Mutating a nanobody against a hemerythrin domain-containing protein

The target, from an Acidobacteriota bacterium: MFLQHQELLLRFELGRAASRLNEYEIELKAHMKVEEELLMPVYRRAGRIEGGPPEFFTGEHERMLSLLGKFQIAIGDLKPGQSDLPRRIIRIFDEEAVYKSLCEHHEERERNIFFPALDRVTEEDERRELVARSLGANPSIRGNFDSLTDAGAK

The starting nanobody: DVQLVESGGGLVQPGGSLRLSCAASGDIFDVLYMGWYRQAPGKQRELVATIMSDGTIDYADSVKGRFTISRDNAKNTVYLQMNSLRPEDTAVYYCNAAFWNRGDILYEYWGQGTLVTVSS

Folding the sequences together gives this model.
């Protein structure tokens, strides 16, 4: 999904690239809201986990959104027909590589720490209800729950 | 690399006061939080107080009204003013911090600990 605005930038479709990045951010915020409002309170039952204090997850979310805001400004500053437009786009991609790395580290922390802890602290009925409520709030989060059935304490 | 160095621990009578300091040194790009944990003999390490980069402060219930956390951002130093000390405050106090590196990767750090003993 993040790659789609980059593909549009490569085609010099600047308005569509900005719009697509905005749609990506809206979808990302919806994912973050489910994680922070529905899942995090349950995660806190696990107590403090090394490498996974709750502030790491929310801090990473805030940093990701801050970076997206910078990219939106940078893309908004691009003008059709600029003679250096390809170089300006390359510079944006260099900065976006930092964001991609942050996302990879954040997803790894979720996969290895956050979701396994949710499995450990929930009973099967509670877990099933939590997943149903989360999907009701944001159906696109479905893939994040695949590991719960495989990582269950049972 | 980053190091946290605590100071200010010691022996004090019940009702007394101590001020702990923790200085962070090394390649610190940005701060997520700094704070204090403690571990009494035979017990798990527990939160005492944290201060977030935005200034939000959280205290353990057992220390509210007696302990005050503060931070000097220019020195990357966090302080814990401990008043009205009780024997149950006896523990090793650990400085704890989370910092971002230049690559926007978040790491957690711990100090070596400083012993606080509250006894007659």
């Amino acid at each position: 999904m993040f790659l789609q605005h980059q593909e549009l930038l490569l085609r010099f479709e600047l308005g569509r690239a900005a719009s697509r990045l905005n749609e990506y951010e809206i979808e990302l915020k919806a994912h973050m809201k489910v994680e922070e409002e529905l899942l995090m309170p349950v995660y806190r039952r696990a107590g403090r986990i090394e490498g996974g204090p709750p502030e790491f997850f929310t801090g990473e979310h805030e940093r990701m959104l801050s970076l997206l805001g910078k990219f939106q400004i940078a893309i908004g500053d691009l003008k059709p027909g600029q003679s250096d437009l390809p170089r300006r786009i390359i510079r944006i991609f260099d900065e976006e590589a930092v964001y991609k790395s942050l996302c990879e580290h954040h997803e790894e922390r979720e996969r290895n720490i956050f979701f396994p802890a949710l499995d450990r602290v929930t009973e099967e009925d509670e877990r099933r209800e939590l997943v149903a409520r989360s999907l009701g709030a944001n159906p696109s989060i479905r893939g994040n729950f695949d590991s719960l059935t495989d990582a269950g304490a049972k | 690399d980053v190091q946290l160095v605590e100071s200010g621990g010691g022996l004090v009578q019940p009702g007394g006061s101590l001020r702990l300091s923790c200085a962070a040194s090394g390649d610190i790009f940005d701060v997520l939080y700094m704070g204090w944990y403690r571990q009494a003999p035979g017990k798990q390490r527990e939160l005492v107080a944290t201060i977030m980069s935005d200034g939000t402060i959280d205290y353990a219930d057992s220390v509210k009204g007696r302990f005050t956390i503060s931070r000097d951002n220019a020195k990357n130093t966090v302080y814990l003013q401990m008043n009205s000390l009780r024997p149950e405050d006896t523990a090793v106090y650990y400085c704890n911090a989370a910092f971002w590196n230049r690559g926007d990767i978040l790491y957690e750090y711990w100090g070596q600990g400083t012993l606080v003993t509250v006894s007659s």

Residues are numbered sequentially along each chain, without an antibody numbering scheme. All structures and outcomes here are computed, and none is measured.

The site is mostly helical, running through target E55, F56, G59, E60 and R63 and across V98, S101, L102, H105 and R109, with a loop from R48 to P53 alongside. In the starting model, binder L32, Y33, A98, L106 and E108 surround target F56, while binder W100 lies over target G59, E60 and R63. Binder D30 and D104 form salt bridges with target R63. Target R48 pairs with binder E108 and hydrogen-bonds to binder Y33 and Y37. Each step mutates the best design so far, called the parent.

1. According to the prediction, the L32F, G103R, D104G, Y107K variant binds better than the starting design. In CDR1, F32 keeps the leucine's contacts with target E55 and F56 and extends to G59, where the lack of a side chain plausibly leaves room for a ring. In CDR3, R103 gains a backbone hydrogen bond to target S101, G104 gives up the salt bridge to target R63, and K107 makes no steady contact. Binder W100 now reaches target L102, while binder Y33 and M52 ease off target E55 and binder W110 off target R48. No mutation can be credited alone, and all four carry forward into the new parent.

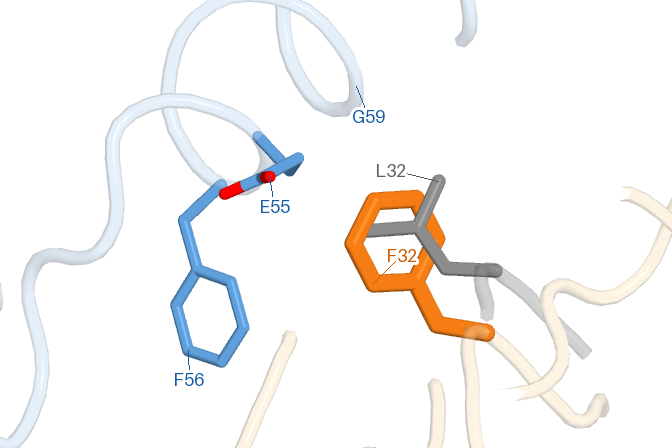
L32F beside target E55, F56 and G59, with the old side chain gray, the new one orange and target residues blue. Only one of the repeated predictions is pictured each time, with dashes for its possible hydrogen bonds; the text counts only contacts that most of the models share.

2. Introduced into this parent, G104Y, I105E and L106M are a predicted setback for binding. Y104 rests against target R63, L67 and V98, and E105 stays on target H105. M106 keeps target F56 and adds E60 and a backbone hydrogen bond to H105. These richer contacts do not explain the loss, though partly burying a charge at binder position 105 may cost something.

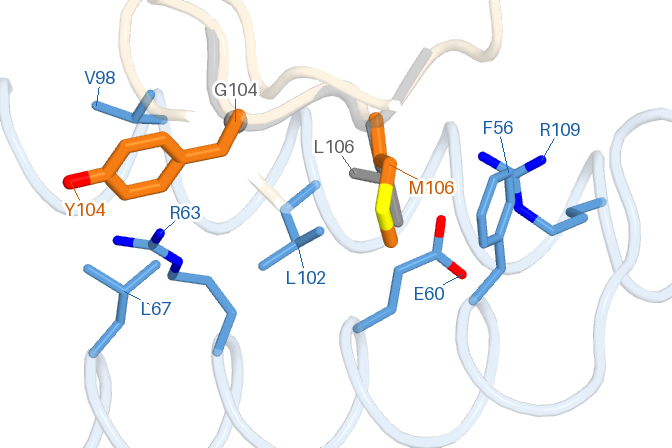
L106M and G104Y with target F56, E60, R63, L67 and V98.

3. In the D30A, F32E, G104S variant, modelled recognition of the target is far poorer than in the parent. A30 loses the salt bridge to target R63, and E32 trades the ring's contacts for a position near the like-charged target E62. Lost packing and charge repulsion probably outweigh the new hydrogen bond from S104 to target R63.

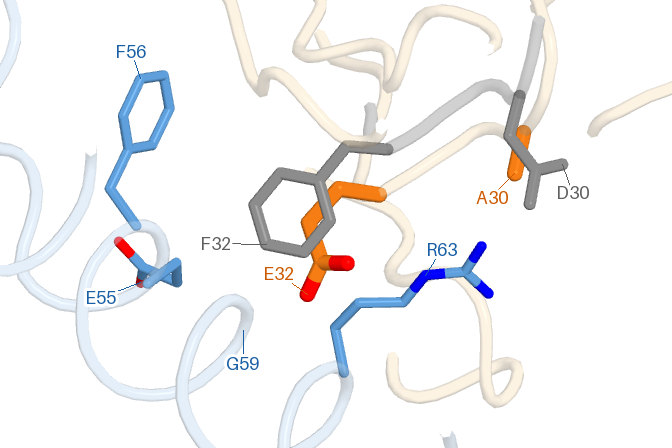
F32E and D30A with target E55, F56, G59 and R63.

4. With Y33N, N96R and L106Y, predicted binding goes down sharply. The variant has no reliable placement, so we can only reason from the parent. There, Y33 hydrogen-bonds to target R48, and both Y33 and L106 touch target F56. A tyrosine at 106 may crowd that spot, and R96 could bring positive charge close to target R48.

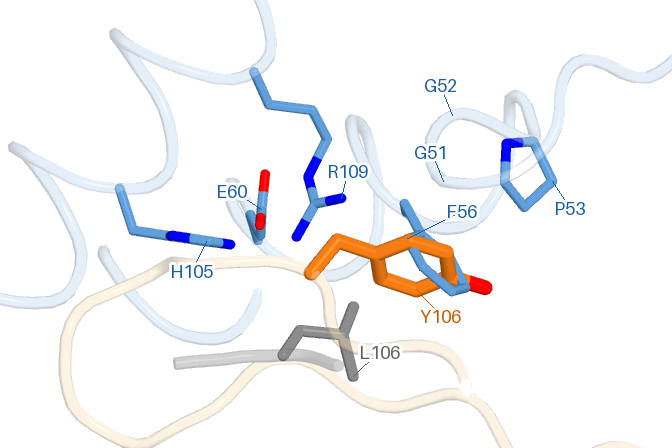
L106Y overlaid on the parent's pose, near target P53, F56, E60 and R109.

5. If D30F, R102K, R103S and L106E are made, binding is expected to be much poorer. The model cannot settle on a complex. F30 cannot keep the salt bridge to target R63, and E106 would put a carboxylate where leucine covers target F56. The swaps at 102 and 103 are harder to judge, since the parent's R102 only grazes target V98 and its R103 bonds to target S101 through backbone.

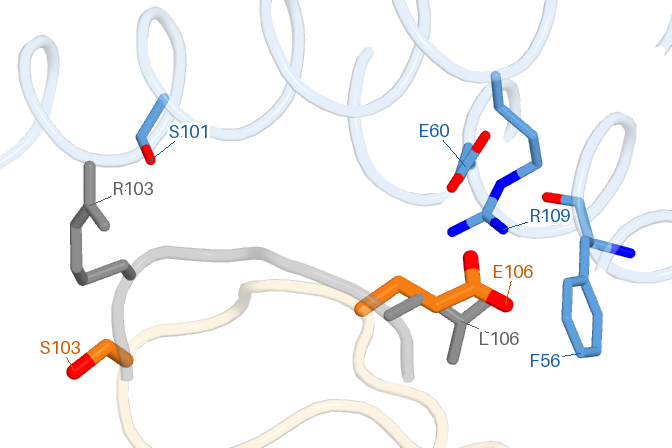
L106E and R103S with target F56, E60, S101 and R109.

6. The F32K, Y33N, R103K, I105V variant is predicted to bind worse than the parent. K103 keeps the backbone bond to target S101, and V105 still touches target H105. The visible losses are in CDR1, where K32 and N33 only skim the surface, giving up both rings' contacts with target F56 and the tyrosine's bond to target R48. That is the likeliest cause.

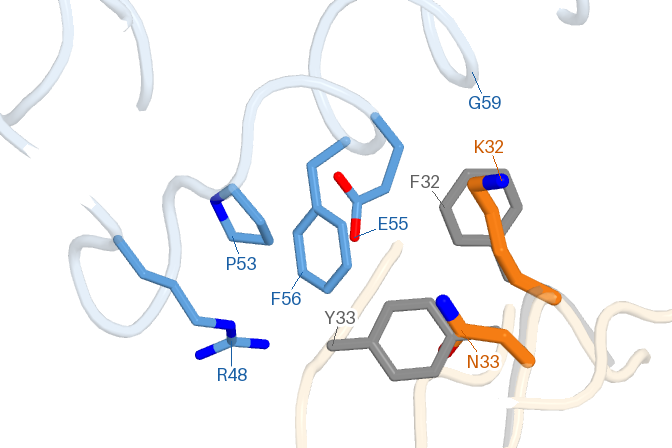
F32K and Y33N with target R48, E55, F56 and G59.

7. Together, F32L, A98Y, R103Y and L106R are a large computed setback, and no dependable binding mode emerges. L32 simply restores the starting residue. In the parent, A98 and L106 both sit against target F56, so the bulky Y98 may not fit, and R106 would bring a charge onto a nonpolar patch near target R109.

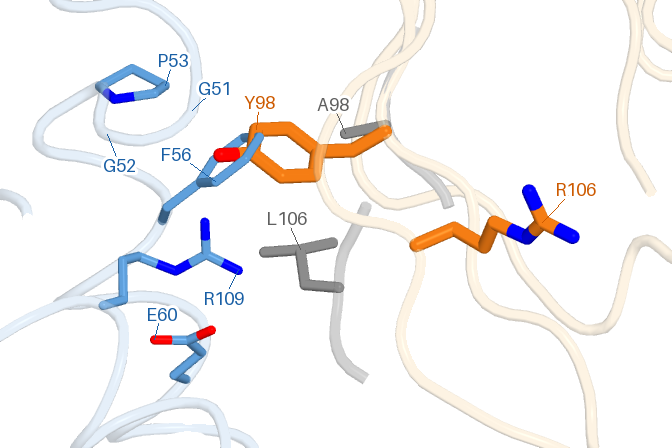
L106R and A98Y overlaid on the parent's pose, near target P53, F56, E60 and R109.

8. With G104N, I105V and E108G, predicted recognition falls far below the parent's. N104 gains a hydrogen bond to target R63, and V105 stays on target H105. G108, however, loses the salt bridge to target R48, the hydrogen bond to the backbone of target G51 and most of the contact with target F56. The bonds from binder Y33 to target R48 and binder R103 to target S101 also vanish, suggesting that E108 helps hold the wider interface in place.

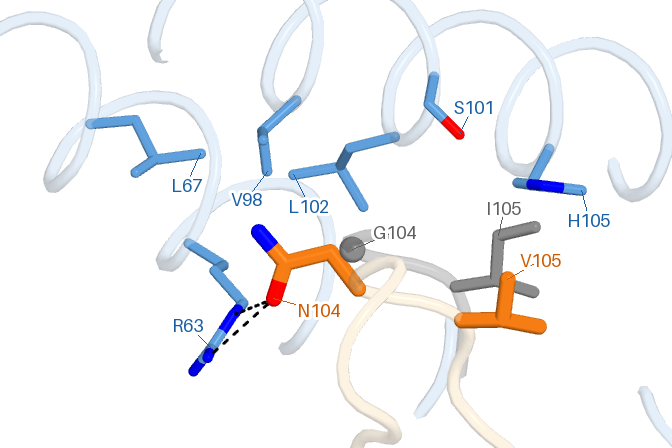
G104N and I105V with target R63, V98, L102 and H105.

9. For Y33R, L106Y and E108A, computed binding drops steeply, leaving the variant's position uncertain. Target R48 would lose its acidic partner at binder 108 and could face another arginine at 33. The leucine against target F56 is replaced as well, so the causes cannot be separated.

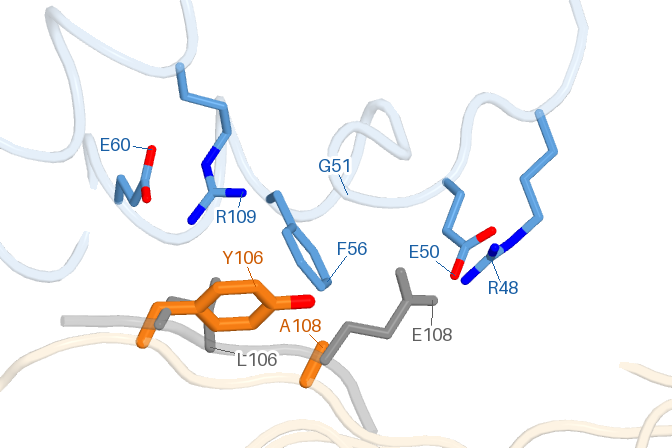
L106Y and E108A overlaid on the parent's pose, near target R48, G51, F56 and R109.

10. If F32W, Y33V and G104K are made, binding is likely to be far poorer. There is no trustworthy structure to inspect. Tryptophan may be too large for the phenylalanine's place over target G59, valine cannot hydrogen-bond to target R48, and K104 could be repelled by target R63.

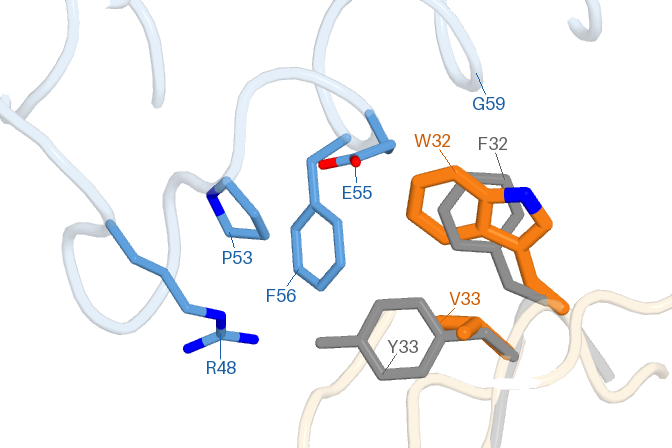
F32W and Y33V overlaid on the parent's pose, near target R48, E55, F56 and G59.

11. According to the prediction, the Y33I, L106R, E108L variant binds much worse than the parent, and it fails to dock convincingly. Nonpolar side chains replace two polar partners of target R48, while a charged one replaces the leucine on target F56. The chemistry seems mismatched in both places.

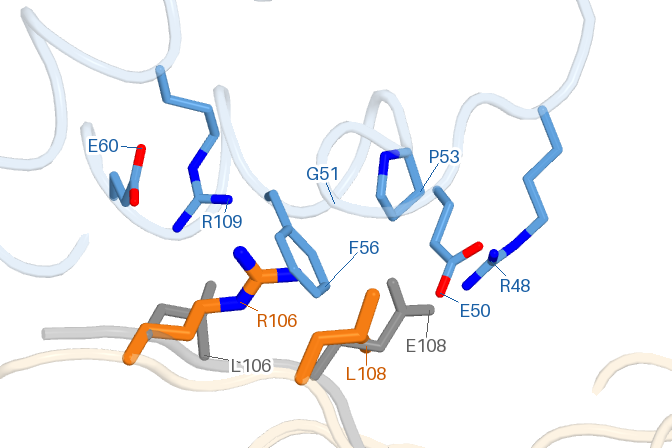
E108L and L106R overlaid on the parent's pose, near target R48, G51, F56 and R109.

12. Introducing F32S, G104S, I105N and L106V is a major predicted setback, with no well-defined complex. Serine and valine are shorter than the parent's side chains that meet target F56, and N105 makes the contact with target H105 polar. Reduced hydrophobic coverage is a reasonable guess at the cause.

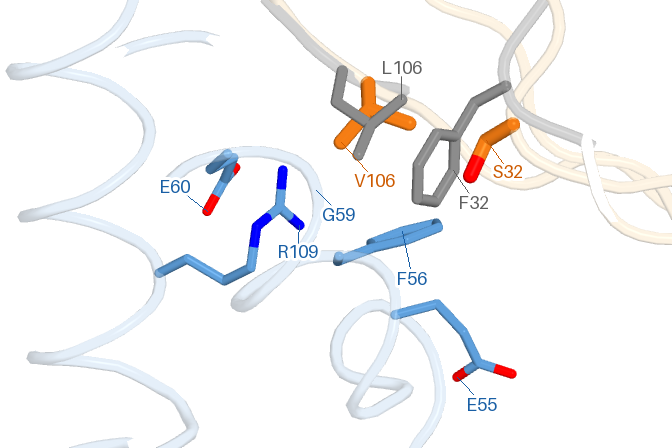
L106V and F32S with target E55, F56, G59 and R109.

13. In the M52Y, A98Y, R103Y, G104V variant, modelled recognition is far poorer, and the orientation is unresolved. All but R103Y add bulk to small or lightly engaged positions. As in step 7, Y98 may crowd target F56, although both variants also carry R103Y. V104 could restrict a loop shape that glycine allows.

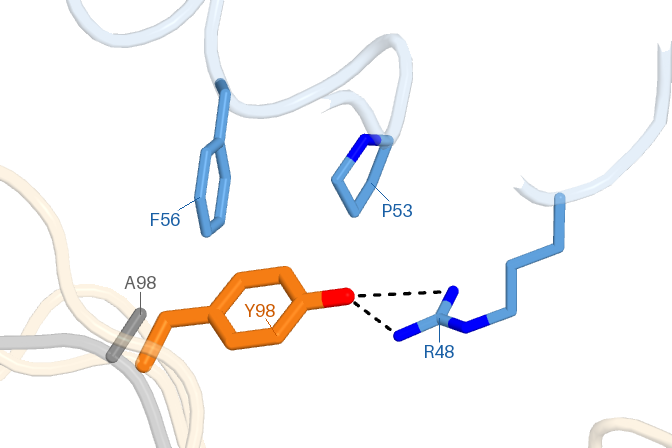
A98Y with target R48, P53 and F56.

14. With D30S, F32M, Y33F and A98P, predicted binding goes down heavily, and no credible arrangement is found. S30 lacks the charge for target R63, M32 lacks the ring, and F33 lacks the hydroxyl for target R48. Proline may also distort the base of CDR3, next to target F56.

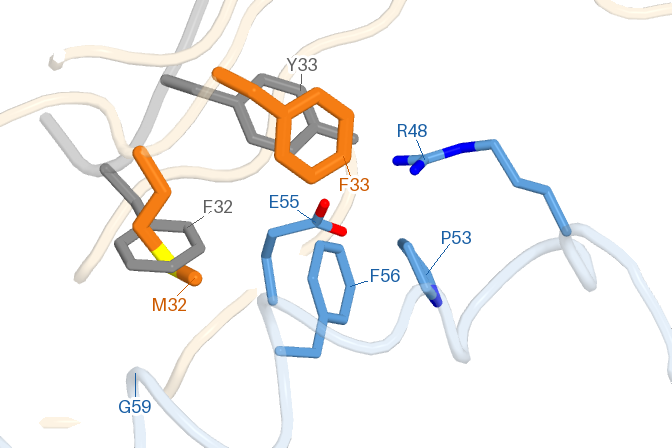
F32M and Y33F with target R48, E55, F56 and G59.

15. If F32S, Y33F, I105L and E108Q are made, binding is expected to be much weaker. The model again cannot place the nanobody with confidence. Three of these swaps look conservative, yet F33 and Q108 remove a hydroxyl and a charge that face target R48 in the parent. S32 also gives up the ring against target F56.

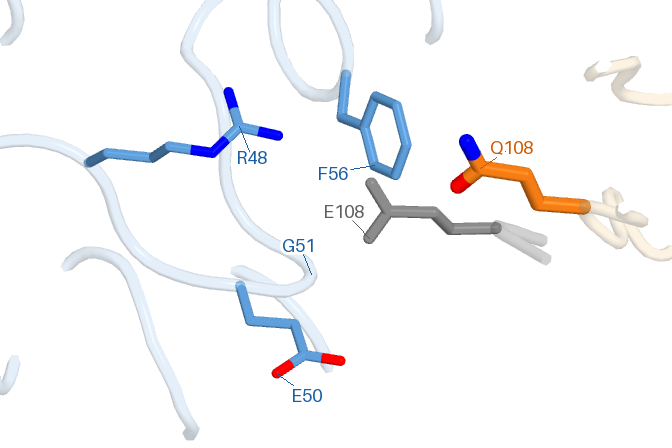
E108Q with target R48, E50, G51 and F56.

16. The D30E, Y33K, A98G variant is predicted to bind better than the parent. E30 preserves the salt bridge to target R63. K33 loses the tyrosine's contacts with target R48 and F56, but lies along target E55 and forms a salt bridge with it, which may offset being near the positive R48. G98 draws back from target F56, and binder W110 regains contact with target R48. So the tyrosine at 33 is replaceable, at least in this combination. All three mutations are kept.

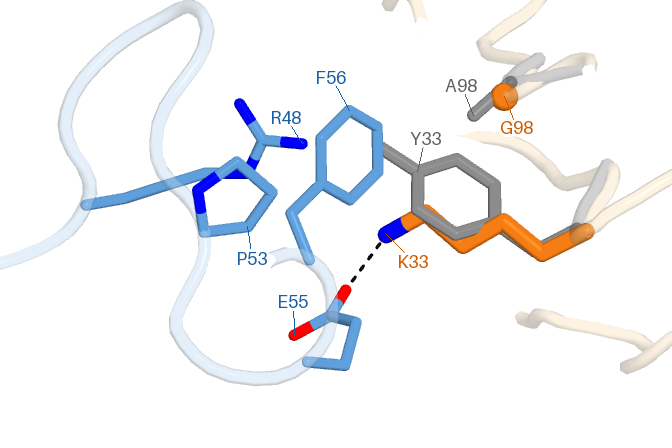
Y33K and A98G with target R48, P53, E55 and F56.

The best design combines steps 1 and 16, carrying D30E, L32F, Y33K, A98G, G103R, D104G and Y107K. It is predicted to bind far better than the start, with a confidently modelled interface.

Its sequence: DVQLVESGGGLVQPGGSLRLSCAASGDIFEVFKMGWYRQAPGKQRELVATIMSDGTIDYADSVKGRFTISRDNAKNTVYLQMNSLRPEDTAVYYCNAGFWNRRGILKEYWGQGTLVTVSS

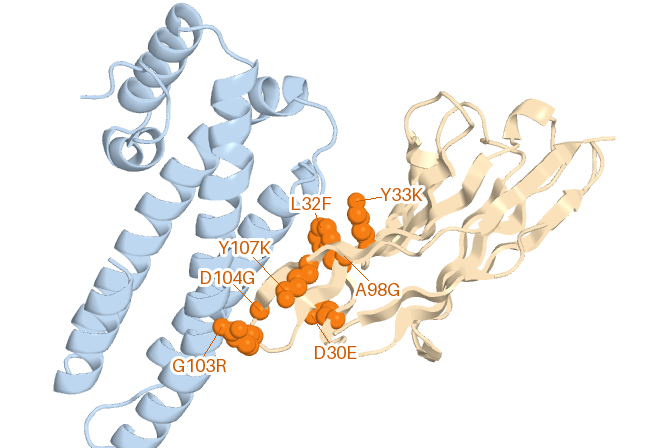
The final complex, with the target pale blue, the binder pale orange and side chains that differ from the start as orange spheres.

So what does this target want? Since mutations always come in groups, the advice for any one position is an inference. The predictions favor hydrophobic cover around target F56, from phenylalanine at binder 32 and leucine at 106, with a small residue at 98. They favor matching the surrounding charges with an acid at binder 30 for target R63, glutamate at 108 for target R48 and lysine at 33 for target E55.

The best model also keeps isoleucine at 105 against target H105, glycine at 104 and a backbone bond from 103 to target S101. Binder Y37 and W110 at target R48, and W100 over target G59 to R63, contribute contacts but are never varied.

The predictions argue against charged or small polar residues at 32, bulk at 98 and loss of the acid at 30 or 108. Every variant that replaces L106 or G104 also fares worse, even when it adds contacts.